A binder for a patch of exposed hydrophobic side chains has to cover them closely enough to displace water, while accommodating the charged groups at the rim. Such a patch, largely helical, was the site here, on an HPr domain-containing protein from unclassified Caudoviricetes. However plausible they seem, all structures and binding effects below were computed, not measured.

Target sequence: MTKYKIHFHTPEEVKAFVEFASQQNYDIDISLNHYTIDAKSIMGIFSLDLSKELIITFHCSDEEAKEFYENFQKLLDN

Starting nanobody (VHH) sequence: QVQLQESGGGLVQAGGSLRLSCAASGSSVGNNPMGWYRQAPGKEREFVAAISPSGLGLYADSVKGRFTISRDNAKNTVYLQMNSLKPEDTAVYYCAVLRLGESGFFYWGQGTQVTVSS

Here is the predicted structure of the unmutated complex.
């Protein structure tokens, strides 16, 4: 399992993340403190305090997680 | 513990408008995200719109620009304003709220039929 940090600044970033995460065959979780939710759920992400930095957990290889994170960052640049 | 009741559905001609309401009872939902989903005959339920506790809205691409989600926390109610309706919008529309526990739990309304005739 590979973990990354993320901070959502706009609801469009949340939507883009969920859309990209939903294309993947592996599970992805987002957590804040003791709460863990399915990263493929817009409603789940909206239940977390988005003013805080969140933790993404990828249930895949380190290479797959790195590719996801890098590709998502490129998506946000558009 | 939370009950959701949708209203405002009906039959409307293409290009028309409808406003859906979803009143929550049993407890306050002002600190919870709420949303609208829809299910057309022969299709899986699909996301339409969601609104955060602070009022930030998100929309499926198929409805963006035509639908607006809003909430009135004093009335414990969420709304969906649907403009420029198309026959493809025909579906049962479901209101949802997500309440946190260790794993979260969705509460769903009974649904309201929206039919858009051409």
């Amino acid at each position: 399992m590979t973990k990354y940090k993320i901070h959502f600044h706009t609801p469009e970033e949340v939507k883009a993340f969920v859309e990209f995460a939903s294309q993947q065959n592996y599970d992805i979780d987002i957590s804040l403190n003791h709460y863990t939710i399915d990263a493929k759920s817009i409603m789940g992400i909206f239940s977390l305090d988005l003013s805080k930095e969140l933790i993404i957990t990828f249930h895949c290889s380190d290479e797959e997680a790195k590719e996801f994170y890098e590709n998502f960052q490129k998506l946000l640049d558009n | 513990q939370v009950q959701l009741q949708e209203s405002g559905g009906g039959l409307v001609q293409a290009g028309g408008s409808l406003r859906l309401s979803c009143a929550a009872s049993g407890s306050s939902v002002g600190n919870n995200p709420m949303g609208w989903y829809r299910q057309a005959p022969g299709k899986e339920r699909e996301f339409v719109a969601a609104i955060s506790p602070s009022g930030l809205g998100l929309y499926a691409d198929s409805v963006k620009g035509r639908f607006t989600i809003s909430r009135d926390n004093a009335k414990n109610t969420v709304y969906l304003q649907m403009n420029s309706l198309k026959p493809e919008d025909t579906a049962v529309y479901y209101c949802a709220v997500l309440r946190l526990g260790e794993s979260g739990f969705f509460y769903w309304g009974q649904g309201t039929q929206v039919t858009v005739s051409s």

Each design was made from the best one so far, called the parent sequence. Numbering runs sequentially along each chain and follows no antibody scheme.

The first design was p.Ser52Met + p.Phe106Leu. In the binder, CDR2 Ser52 rested against target Phe46, and CDR3 Phe106 against target Met43. The variant was predicted to perform worse than the parent sequence. It could not be placed reliably on the target, so crowding at 52 and a lost ring at 106 both remained possible causes.

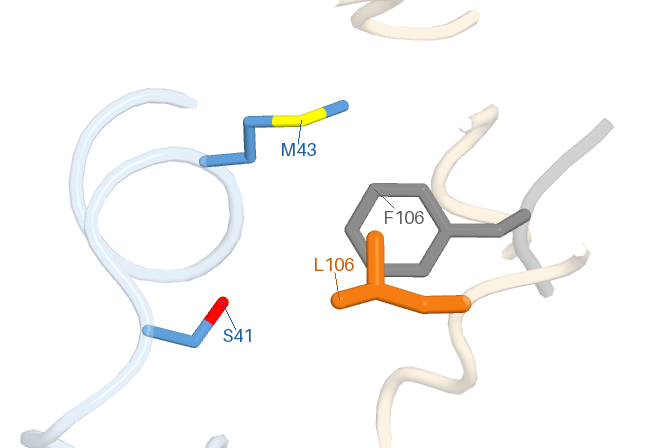
The p.Phe106Leu site beside target Ser41 and Met43, with the old side chain gray, the new one orange and target residues blue. These views use one predicted model apiece and draw its polar contacts as dashes; only those that persist from model to model count as bonds in the text.

Next, p.Gly35Tyr replaced a CDR1 glycine that only grazed target Met43. This mutation weakened predicted binding. No dependable complex emerged, but there may have been too little room for a ring where no side chain had been.

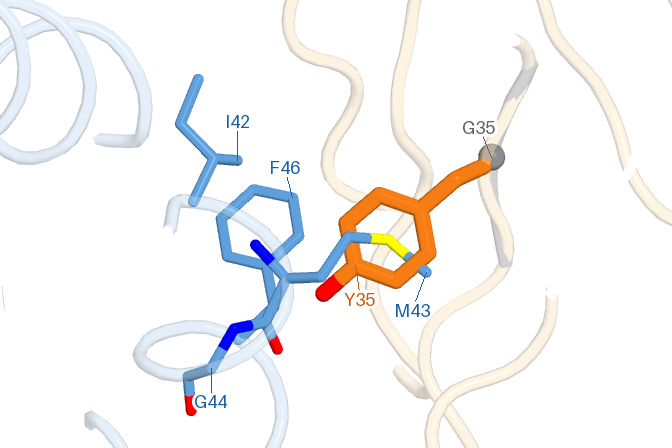
The p.Gly35Tyr variant laid onto the parent pose, near target Ile42, Met43 and Phe46.

In CDR2, p.Ser54Ala removed the hydroxyl from a serine with no lasting target contact. Predicted binding was essentially unchanged. Alanine did not engage the target either, which probably explained the indifference, and serine was kept.

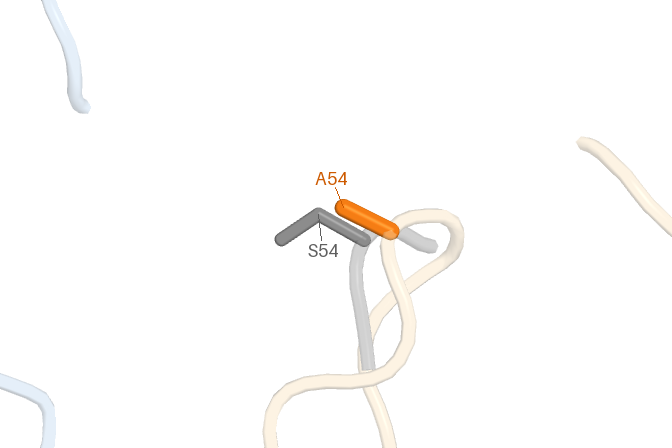
The p.Ser54Ala site, with no target residue close enough to draw.

With p.Pro33Phe + p.Leu98Val, two neighbors of target Met43 changed: CDR3 Leu98 and CDR1 Pro33, which also met target Phe46 and Ser47. Modelled binding deteriorated versus the parent sequence, and the binder's placement was uncertain. Phenylalanine may have been too bulky, valine too short, or both.

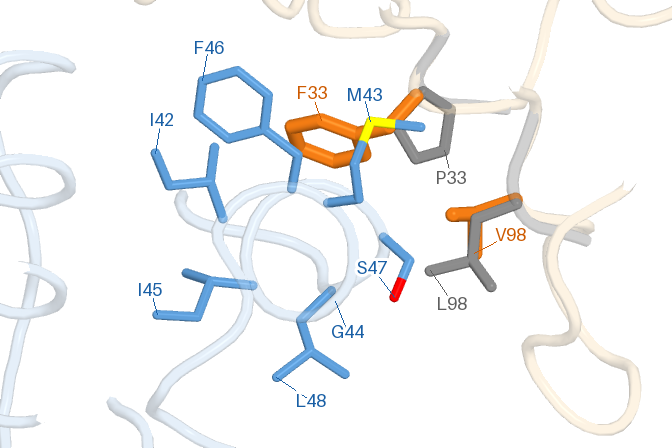
The p.Pro33Phe + p.Leu98Val variant laid onto the parent pose, near target Met43, Phe46 and Ser47.

The design p.Met34Glu + p.Leu56Phe altered CDR1 Met34, which brushed target Met43, and CDR2 Leu56, which lay against target Pro11. With these mutations, predicted binding appeared diminished, and no trustworthy pose was found. Residue 34 usually points into a nanobody's core, where charge would be costly, but neither mutation was tested alone.

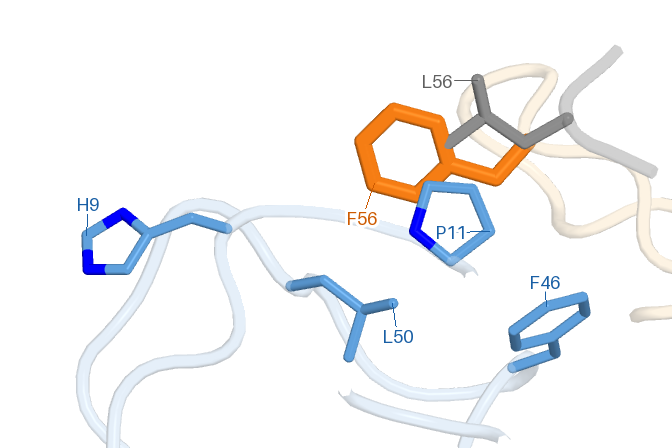
The p.Leu56Phe site with target His9, Pro11, Phe46 and Leu50.

In p.Ser52Leu + p.Gly57Arg, CDR2 exchanged the serine against target Phe46 and a glycine that skimmed target Pro11. Carrying both mutations, the binder was predicted to be impaired relative to the parent sequence. Without a reliable pose, crowding around target Phe46 was only a guess.

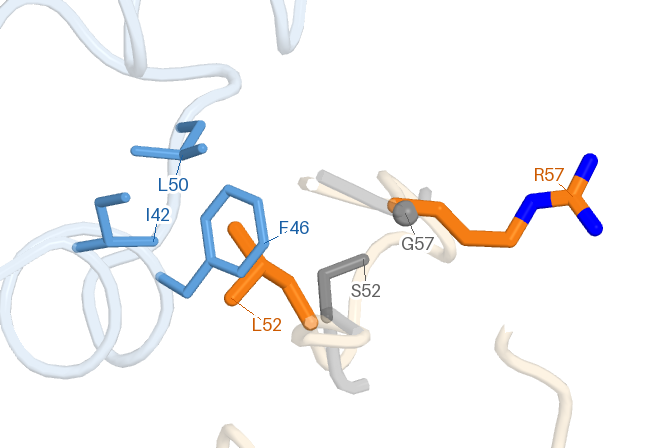
The p.Ser52Leu + p.Gly57Arg variant laid onto the parent pose, near target Ile42, Phe46 and Leu50.

The mutation p.Leu58Ile reshaped a CDR2 side chain nestled among target Pro11, Lys15, Ile42 and Phe46. The variant was predicted to perform on par with the parent sequence and was not retained. Isoleucine kept those contacts and added target Val14, suggesting that either isomer could fill this mostly nonpolar space.

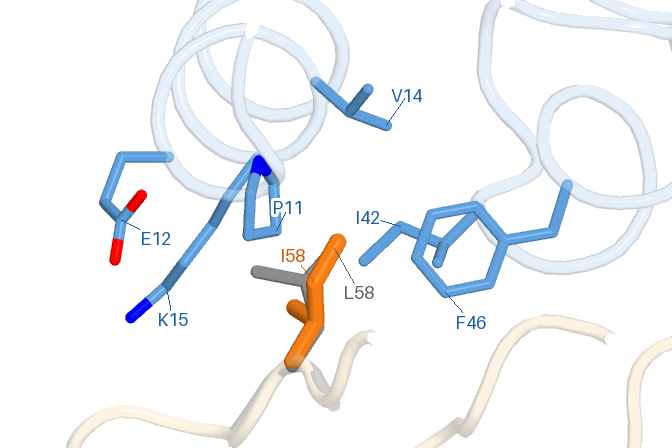
The p.Leu58Ile site among target Pro11, Val14, Lys15, Ile42 and Phe46.

Then p.Gly57Thr gave a side chain to the CDR2 glycine at the fringe of target Pro11. It strengthened predicted binding and entered the parent sequence. Threonine hardly touched that proline either, so contacts did not explain the gain; it may have restricted the loop's flexibility.

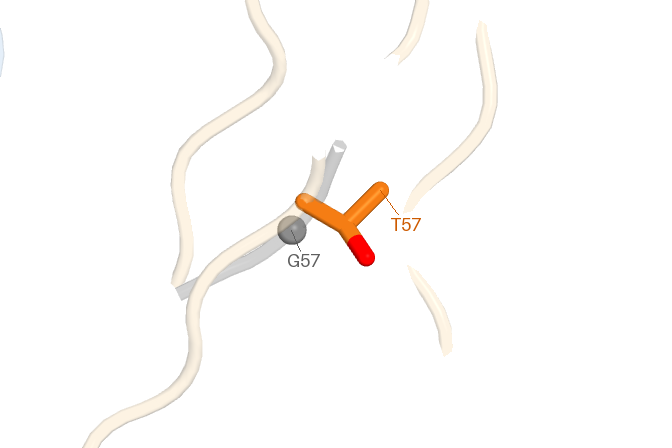
The p.Gly57Thr site, with no target residue near enough to show.

In CDR3, p.Gly101Glu put an acidic side chain on a position that made no persistent contact with the target. Predicted binding was greatly improved, and the mutation was carried forward. Glutamate also lacked a steady partner, leaving the result unexplained by contacts. Altered loop conformation or longer-range electrostatics could have contributed.

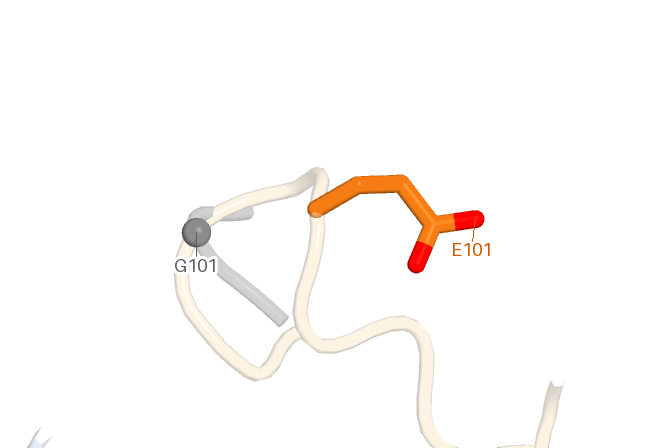
The p.Gly101Glu site, with the old binder laid onto the new pose and no target residue close enough to draw.

The design p.Leu58Ala shortened the leucine that now touched target Pro11, Val14, Lys15, Ile42 and Phe46. Computed binding declined versus the parent sequence. Of these, alanine reached only Ile42 and Phe46, probably leaving a hydrophobic gap. Binder Ala50 and Leu56 picked up target Met43 and Phe46, respectively, while binder Lys64 lost its salt bridge to target Glu12 and approached the like charge of target Lys15.

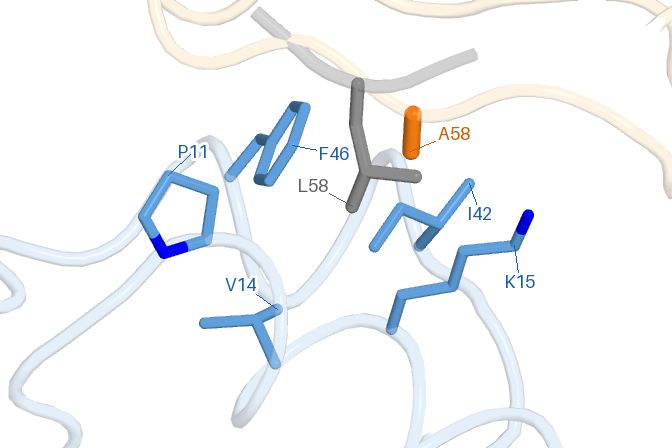
The p.Leu58Ala site among target Pro11, Val14, Lys15, Ile42 and Phe46.

In p.Gly35Leu + p.Leu58His, the same leucine changed along with the glycine bordering target Met43. With this pair, predicted binding appeared sharply diminished, and the complex could not be modelled with confidence. Polar histidine may have suited the nonpolar surroundings poorly, and bulk at 35 was again suspect.

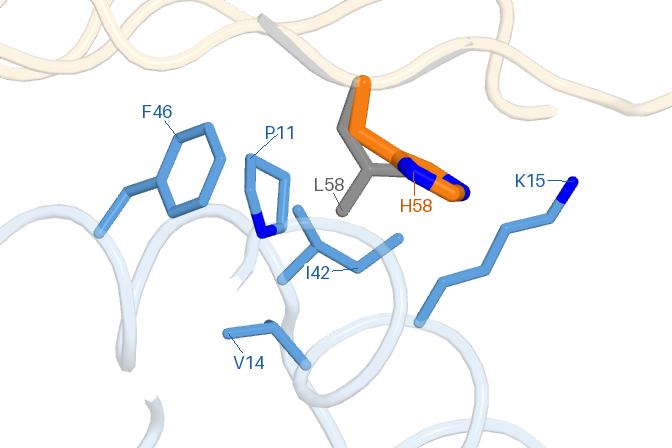
The p.Leu58His site, with the variant laid onto the parent pose near target Pro11, Val14, Ile42 and Phe46.

The design p.Pro33Phe + p.Ser52Val enlarged two binder residues that both contacted target Phe46. Carrying it, the binder was predicted to be severely impaired relative to the parent sequence. Its position was unresolved, but the small original residues plausibly allowed a closer approach to the target helix.

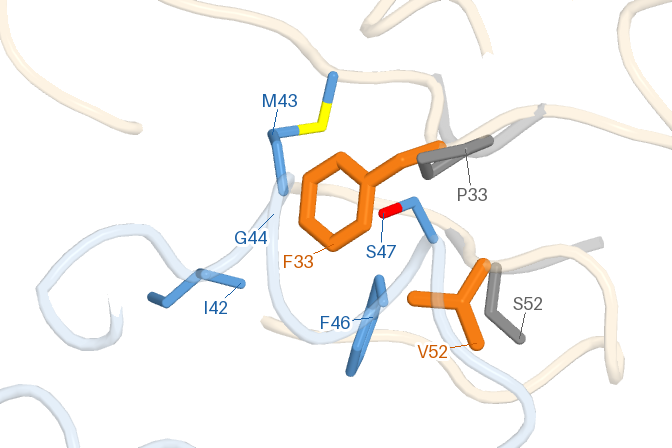
The p.Pro33Phe + p.Ser52Val variant laid onto the parent pose, near target Met43, Phe46 and Ser47.

On its own, p.Leu98Ala trimmed the CDR3 leucine lying against target Met43. The variant was predicted to perform far worse than the parent sequence. Alanine still touched the methionine, so the loss of a partner was not the explanation. Leucine probably buried that flexible, nonpolar side chain more fully, or helped support CDR3.

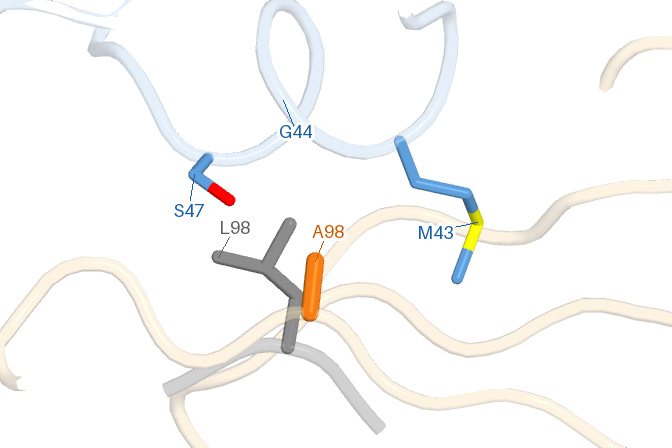
The p.Leu98Ala site with target Met43, Gly44 and Ser47.

The CDR2 pair p.Leu56Trp + p.Leu58Val replaced the leucine on target Pro11 and the one spanning target Pro11, Val14, Lys15, Ile42 and Phe46. Together they strengthened predicted binding, and both joined the parent sequence. Trp56 spread across target Phe8, His9, Thr10, Pro11, Val14, Phe46 and Leu50. Val58 kept the old contacts except Val14, and the salt bridge from binder Lys64 to target Glu12 disappeared. The broad indole ring plausibly buried more surface, although neither mutation's share was isolated.

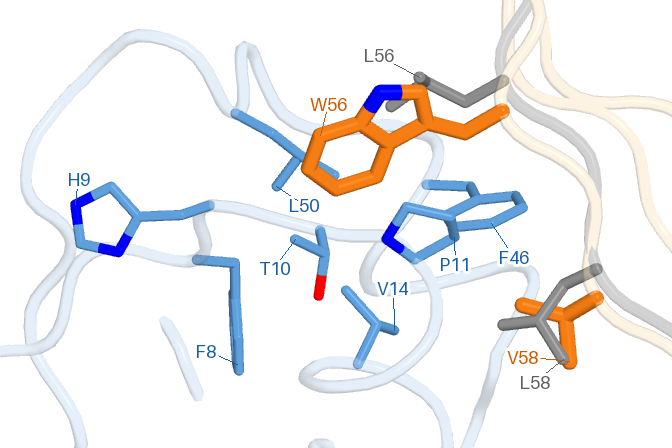
The p.Leu56Trp + p.Leu58Val sites with target Phe8, His9, Pro11, Val14, Phe46 and Leu50.

With p.Ser52Arg, a long cationic side chain replaced the serine against target Phe46. Predicted binding was impaired. Arginine nevertheless hydrogen-bonded to the backbone of target Phe46 and Leu48 and lay against target Phe46 and Leu50. Binder Leu100 gained target Leu48, while binder Trp56 lost target Phe8. The cost of partly burying a bulky, charged group may have outweighed the new bonds.

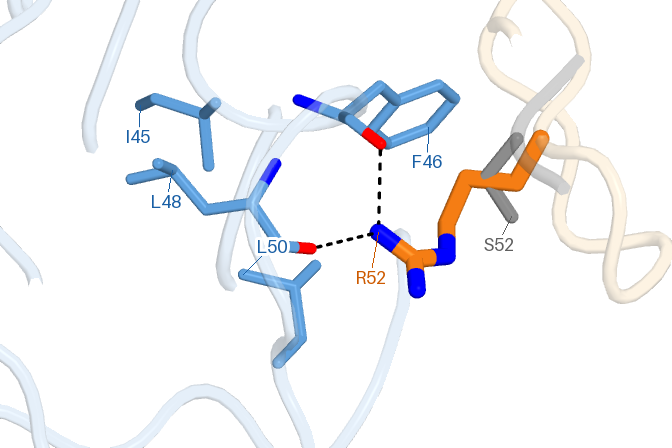
The p.Ser52Arg site with target Ile45, Phe46, Leu48 and Leu50.

The mutation p.Met34Trp enlarged the CDR1 methionine at the edge of target Met43. Modelled binding held steady versus the parent sequence, which was kept. Tryptophan made similarly marginal contact, consistent with a side chain facing away from the interface.

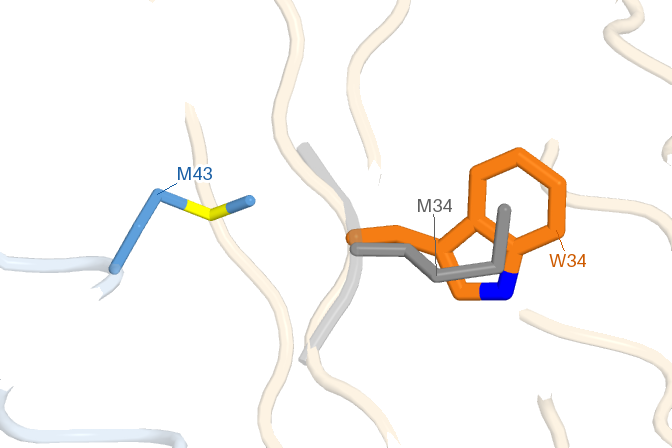
The p.Met34Trp site near target Met43.

In p.Ser52Ile + p.Leu100Trp, the serine on target Phe46 changed together with a CDR3 leucine touching target Tyr35 and Ser47. In their presence, predicted binding appeared greatly diminished. No credible pose was obtained. Bulk at 52 again seemed a likely liability, but tryptophan could also have contributed.

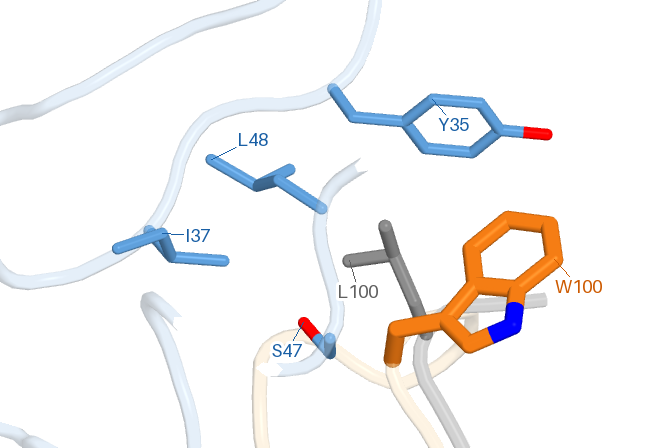
The p.Leu100Trp site with target Tyr35, Ile37, Ser47 and Leu48.

The design p.Met34Leu put a branched side chain in place of the methionine that brushed target Met43. Carrying it, the binder was about unchanged in predicted binding, and the parent sequence stood. Leucine scarcely reached the target either, suggesting that this position tolerated different hydrophobic residues.

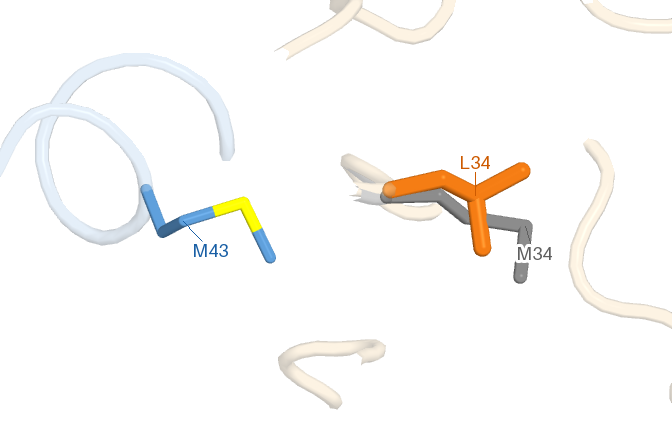
The p.Met34Leu site near target Met43.

The best design overall was p.Leu56Trp + p.Gly57Thr + p.Leu58Val + p.Gly101Glu. It was predicted to bind far better than the starting nanobody, with a confidently modelled interface.

Final sequence: QVQLQESGGGLVQAGGSLRLSCAASGSSVGNNPMGWYRQAPGKEREFVAAISPSGWTVYADSVKGRFTISRDNAKNTVYLQMNSLKPEDTAVYYCAVLRLEESGFFYWGQGTQVTVSS

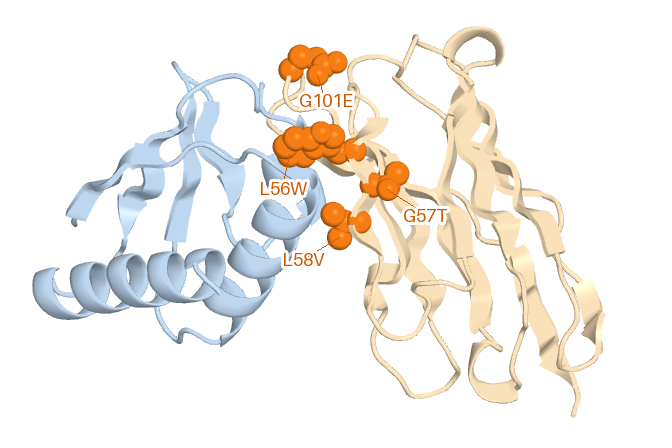
The whole final complex, with the target pale blue, the binder pale orange and side chains that differ from the start as orange spheres.

The predictions favored close hydrophobic cover of target Pro11, Ile42, Met43 and Phe46. In the binder, this meant a broad aromatic at 56 paired with a branched aliphatic at 58, and leucine rather than alanine at 98. Binder Phe47, Ala50, Leu100 and Phe106 extended the nonpolar face, while the Tyr59 backbone and Asp61 engaged target Lys15, though none of these was tested alone. Thr57 and Glu101 were also favored, despite little or no direct contact.

The predictions argued against cutting binder positions 58 or 98 down to alanine, and for keeping Pro33, Gly35 and Ser52 small. Every design that enlarged one of those three fared worse, although only tyrosine at 35 and arginine at 52 were tried singly. Extra bulk was best placed at 56, where a ring could reach the target loop around Phe8 and His9, with compact residues left facing target Met43 and Phe46 at 33, 35 and 52.